Client: A tyrosine on the target lies against the binder's fourth helix, with an asparagine and an aspartate close by. The target is a bacterial type I restriction modification DNA specificity domain-containing protein, and its partner is a 74-residue minibinder.

The target sequence is: MSVFMPMESTKPSSDFVYIDVDAVNNRLNIIDNPKKVRFENAPSRATRKLHKNDLLFSMVRPYLKNIALVDDIYIDAIASTGFYVITPSLGYYPVFLFYLMLSNYVVDGLNAFMKGDNSPSINNCHIEDYLYPLPPIEEQKRIVNKIEQLFKQLR

The starting binder is: DLKEFFIELLDVVAGSDSVDKEFIENAKKISTFEEADEEAKEIKDGKLKSEKQKQSAPFIIFLYGIVEHMIEKQ

Consultant: The structures and binding effects we discuss are all computed, and none is measured.

Client: The first design carries F33R, in binder helix 3. F33 only grazes the target's N104 and D108. What happens?

Consultant: Computed binding goes up, and this becomes the incumbent, the design that later edits build on. R33 forms a salt bridge with D108. A positive side chain probably suits this acidic spot better than a loosely placed aromatic ring.

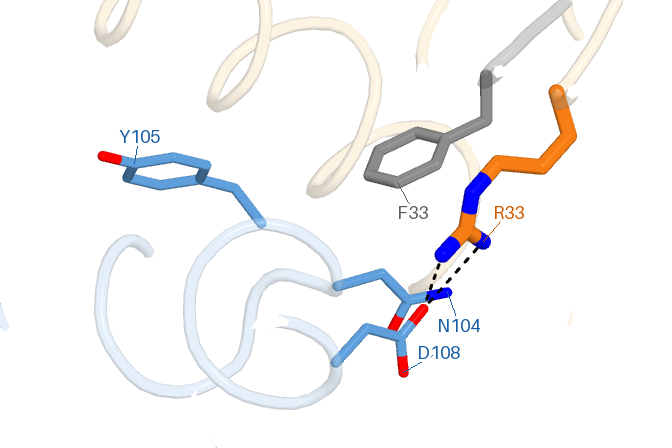
F33R beside target N104, Y105 and D108, with the old side chain gray, the new one orange and target residues blue. Each close-up shows one of several predicted models, with close polar atoms joined by dashes; the text goes by what most predictions agree on, which may be fewer bonds.

Client: In helix 4, E72 hydrogen-bonds to target N104. What does E72R do?

Consultant: It gives a predicted loss, so E72 stays. Arginine hardly reaches N104, and binder M70 loses its packing against target I147. The missing hydrogen bond is a likely cause, and a positive charge may also be unwelcome near target K65.

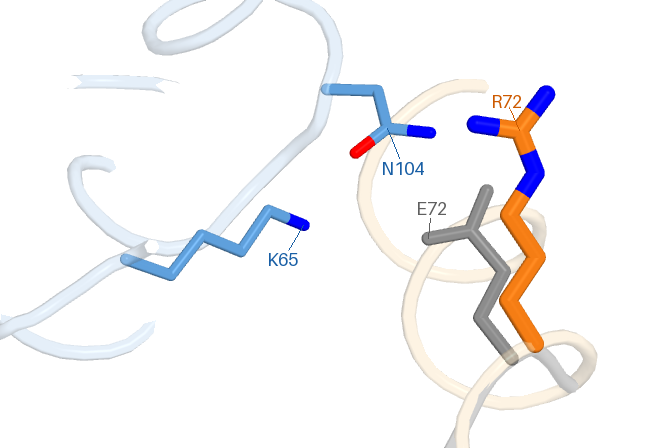
E72R with target K65 and N104.

Client: I61, also in helix 4, rests against that tyrosine, the target's Y105. How about I61V?

Consultant: It is predicted to be harmless, with no advantage, and the incumbent stands. Valine still meets Y105, so isoleucine's extra carbon seems dispensable.

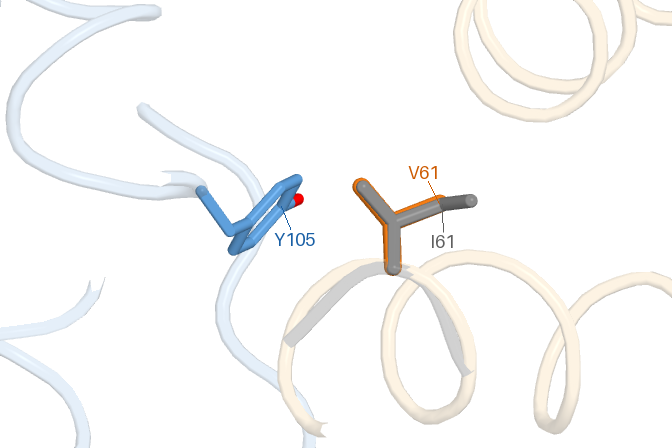
I61V next to target Y105.

Client: P58V edits a helix 4 proline that touches target L131 and P133 in the incumbent. How does it fare?

Consultant: This design is a better predicted binder, and V58 is carried forward. Valine keeps both contacts and adds target Y105 and Y132. Binder F59 also gains target F96, while binder F62 gains P133. The branched side chain may fill this nonpolar patch more fully, and replacing proline may let the helix settle differently.

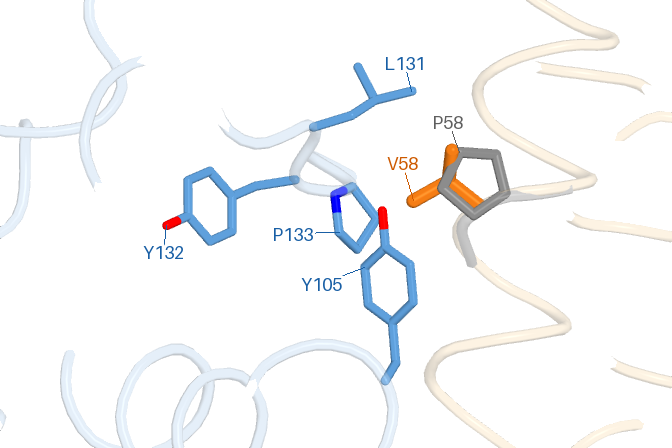
P58V among target Y105, L131, Y132 and P133.

Client: Next come A40F and L63F together. A40, in helix 3, has no lasting target contact, while L63, in helix 4, leans on target I143.

Consultant: The pair brings a predicted gain, and both join the incumbent. F40 reaches target Y105 and L131, and F63 stays on I143. Elsewhere, binder S16 and S18 gain hydrogen bonds to target E139, and binder I43 meets L131. Binder S18, Q55 and V58 give up packing with target P136, P133 and Y132, respectively. The new ring at 40 plausibly covers more nonpolar surface, but neither edit appears alone, so the credit cannot be divided.

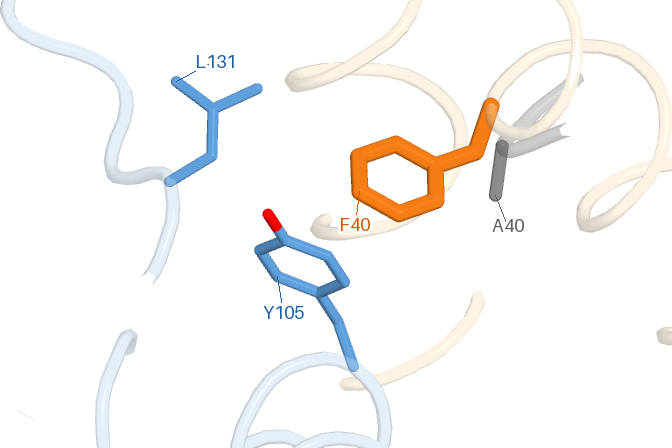
A40F with target Y105 and L131.

Client: Over in helix 1, F5 lies against target L150 and L154. What about F5L?

Consultant: Computed binding holds about level, and F5 remains. Leucine touches the same pair. Binder E8 picks up L150, while binder H69 loses its hydrogen bond to the backbone of target L102. An aromatic ring appears unnecessary here.

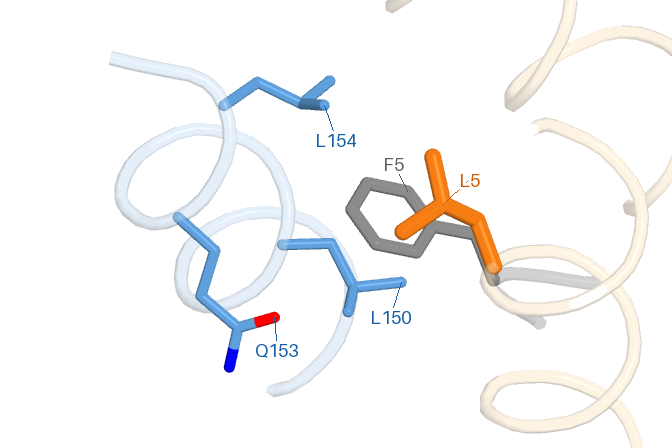
F5L near target L150, Q153 and L154.

Client: What if I60V and I61A are combined in helix 4? I60 makes no consistent contact with the target, and I61 sits on its Y105.

Consultant: Together they are expected neither to help nor to hurt, so neither is kept. Even alanine touches Y105. Binder R33 and H69 add packing with target N104 and K65, respectively, and binder V58 loses target L131. As with valine, position 61 seems close enough to the tyrosine that a short side chain will do.

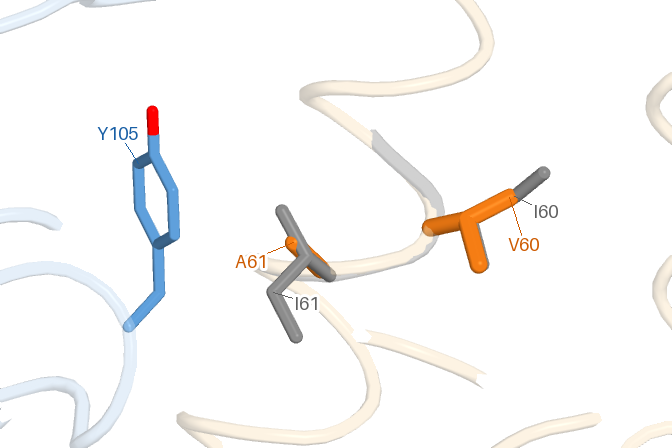
I61A and I60V with target Y105.

Client: K73, at the end of helix 4, hydrogen-bonds to target N29 and the backbone of N26 and R27, and touches target F151. How does K73R compare?

Consultant: Predicted binding is much the same, and lysine stays. Arginine preserves those hydrogen bonds but lies against R27 instead of F151, bringing like charges together. Binder H69 loses its bond to the target's L102 backbone, and binder Q74 leaves target L154. Either long donor can apparently serve this target loop.

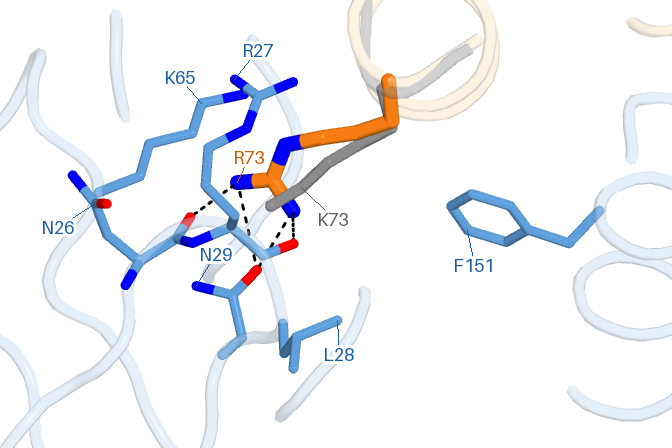
K73R with target N26, R27, L28, N29, K65 and F151.

Client: Back to binder F5, on target L150 and L154. What does F5E do?

Consultant: There is no clear predicted gain or loss, and the incumbent is unchanged. Glutamate still contacts both leucines, and binder M70 adds L154. Its carbon stem may supply the packing while its charge faces water. Taken with F5L, this suggests a permissive position.

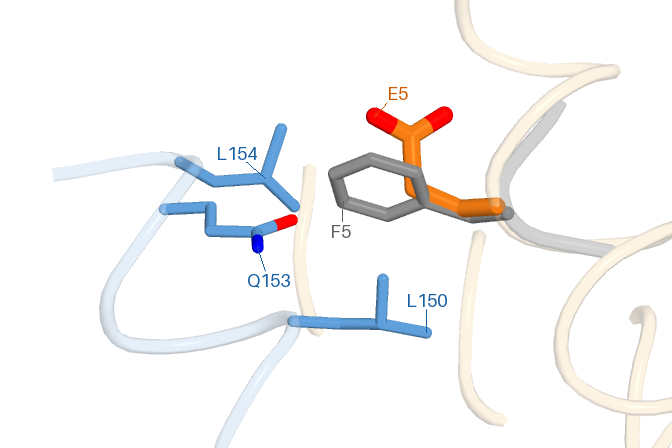
F5E near target L150, Q153 and L154.

Client: H69, in helix 4, hydrogen-bonds to target K65 and the L102 backbone, and nestles against target L102 and F151. And H69N?

Consultant: Computed binding goes down, so histidine is retained. Asparagine keeps only the bond to K65. Binder F62 loses target Y99 and binder K73 loses F151, though binder F5 gains target Q153. Histidine's ring probably combines hydrogen bonding and packing in a way the smaller amide cannot.

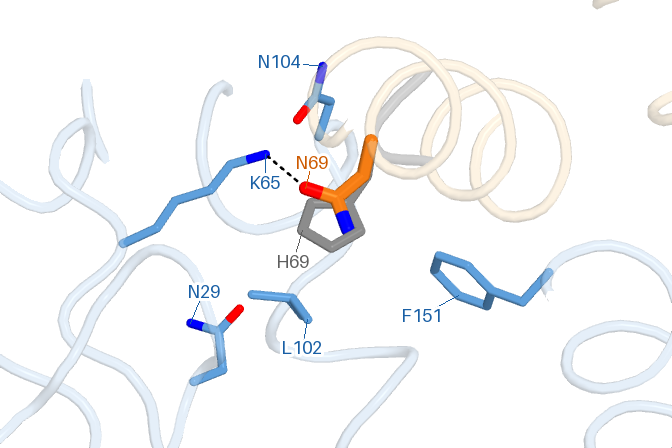
H69N amid target N29, K65, L102, N104 and F151.

Client: I43, in helix 3, touches target L131. What comes of I43V?

Consultant: The edit is predicted to be neutral and is not adopted. Valine only brushes L131, which suggests that this contact contributes little.

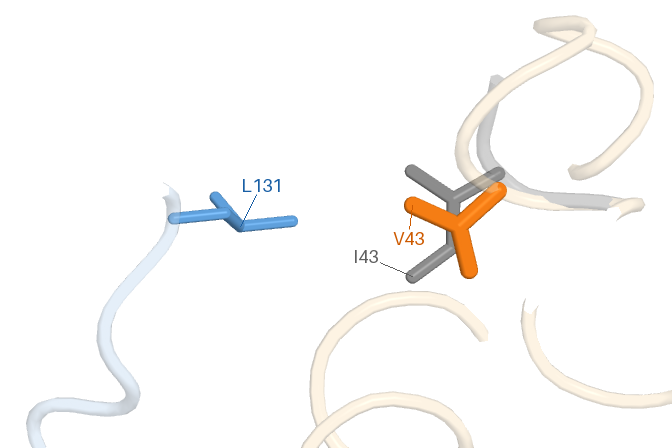
I43V beside target L131.

Client: F59, in helix 4, covers target P133, P135 and I143. How does F59M do?

Consultant: It is a comparable predicted binder, and F59 stays. Methionine holds both prolines but loses I143, while binder S18 and H69 gain packing with target P136 and K65, respectively. A flexible nonpolar chain seems an adequate substitute for the ring.

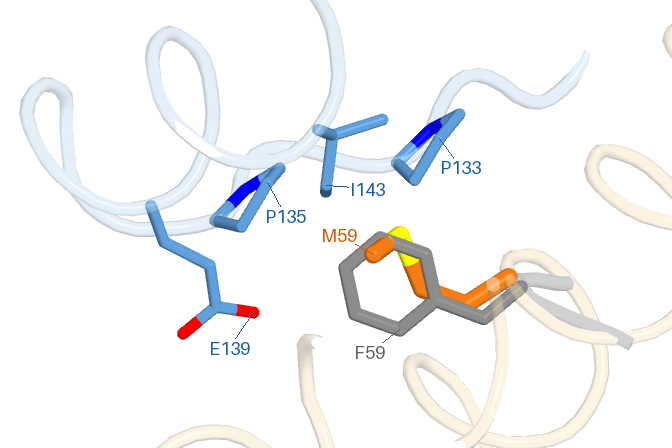
F59M with target P133, P135, E139 and I143.

Client: I71, late in helix 4, just skims target L154. What about I71L?

Consultant: Computed binding hardly moves, leaving the incumbent in place. Leucine does settle against L154, but more contact at this edge of the site seems to be worth little.

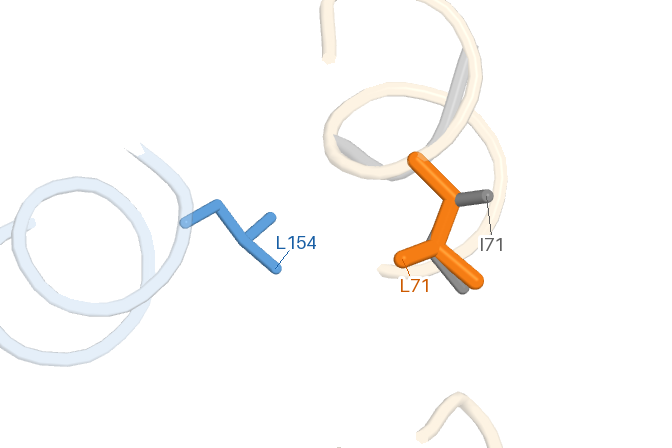
I71L beside target L154.

Client: Another design pairs V12M with I43K. V12, in helix 1, fits against target R142, I143 and K146, and I43 against target L131.

Consultant: The combination is expected to hurt, and both edits are dropped. M12 keeps the same partners, K43 has no stable target contact, and binder M70 loses target I147. Methionine may crowd its niche, or lysine may sit poorly beside a nonpolar patch. Since I43V weakens the L131 contact without a predicted cost, that loss alone is a doubtful explanation, and neither edit can be singled out.

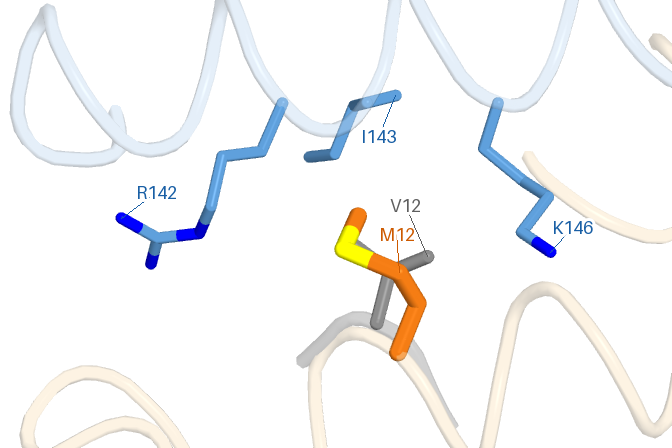
V12M against target R142, I143 and K146.

Client: Binder F40 lies on target Y105 and L131. What happens with F40Y?

Consultant: Predicted binding is about equal, so phenylalanine remains. Tyrosine keeps Y105 and lets go of L131. Either ring seems able to cover the target's tyrosine.

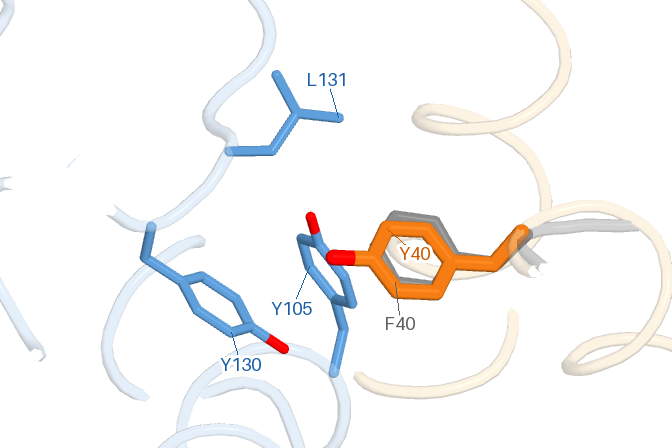
F40Y with target Y105, Y130 and L131.

Client: E68, in helix 4, touches and hydrogen-bonds to target N104, close to the like charge of target D108. How does E68Q turn out?

Consultant: It makes little difference to computed binding, and E68 stays. Glutamine still touches N104, but both the hydrogen bond and the like-charge pairing disappear. Those changes may roughly cancel.

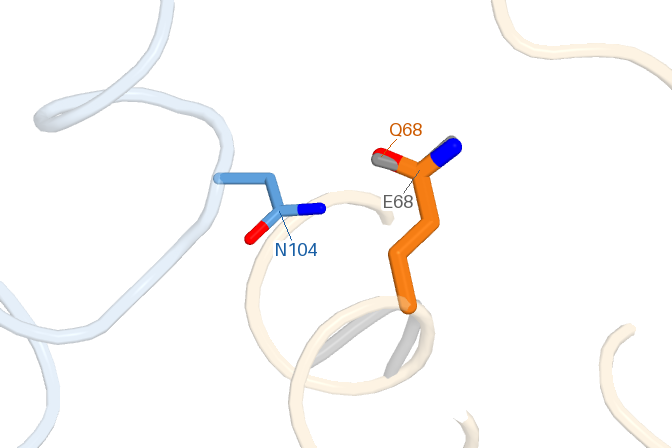
E68Q next to target N104.

Client: Which design is best overall?

Consultant: The incumbent carrying F33R, A40F, P58V and L63F. It is a far better predicted binder than the start, and its interface is modelled with confidence.

Its sequence is: DLKEFFIELLDVVAGSDSVDKEFIENAKKISTREEADEEFKEIKDGKLKSEKQKQSAVFIIFFYGIVEHMIEKQ

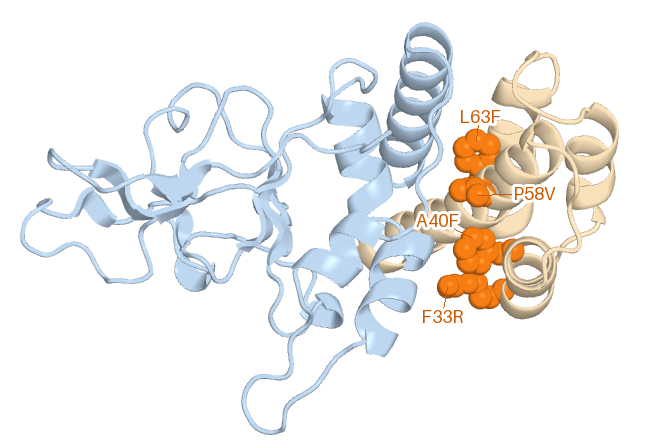
The whole final complex, with the target pale blue, the binder pale orange and side chains that differ from the start as orange spheres.

Client: So what does this target want from a binder?

Consultant: The predictions favor a broad nonpolar face with well-matched polar edges. On the binder, that means valine at 58 against the target's Y105, L131 and P133, and an aromatic ring at 40 together with F63. Binder F62, I66 and M70 line the rest of the nonpolar face, though no edit tests them.

At the edges, the predictions favor arginine at 33 for target D108, histidine at 69 for target K65, L102 and F151, and glutamate at 72, which bonds to target N104 and, in the final model, forms a salt bridge with K65. Lysine or arginine at 73 serves the target's N26 to N29 loop. Binder positions 5, 59, 61, 68 and 71 tolerate the substitutions tried. The predictions argue against arginine at 72, shrinking H69 to asparagine, and combining methionine at 12 with lysine at 43.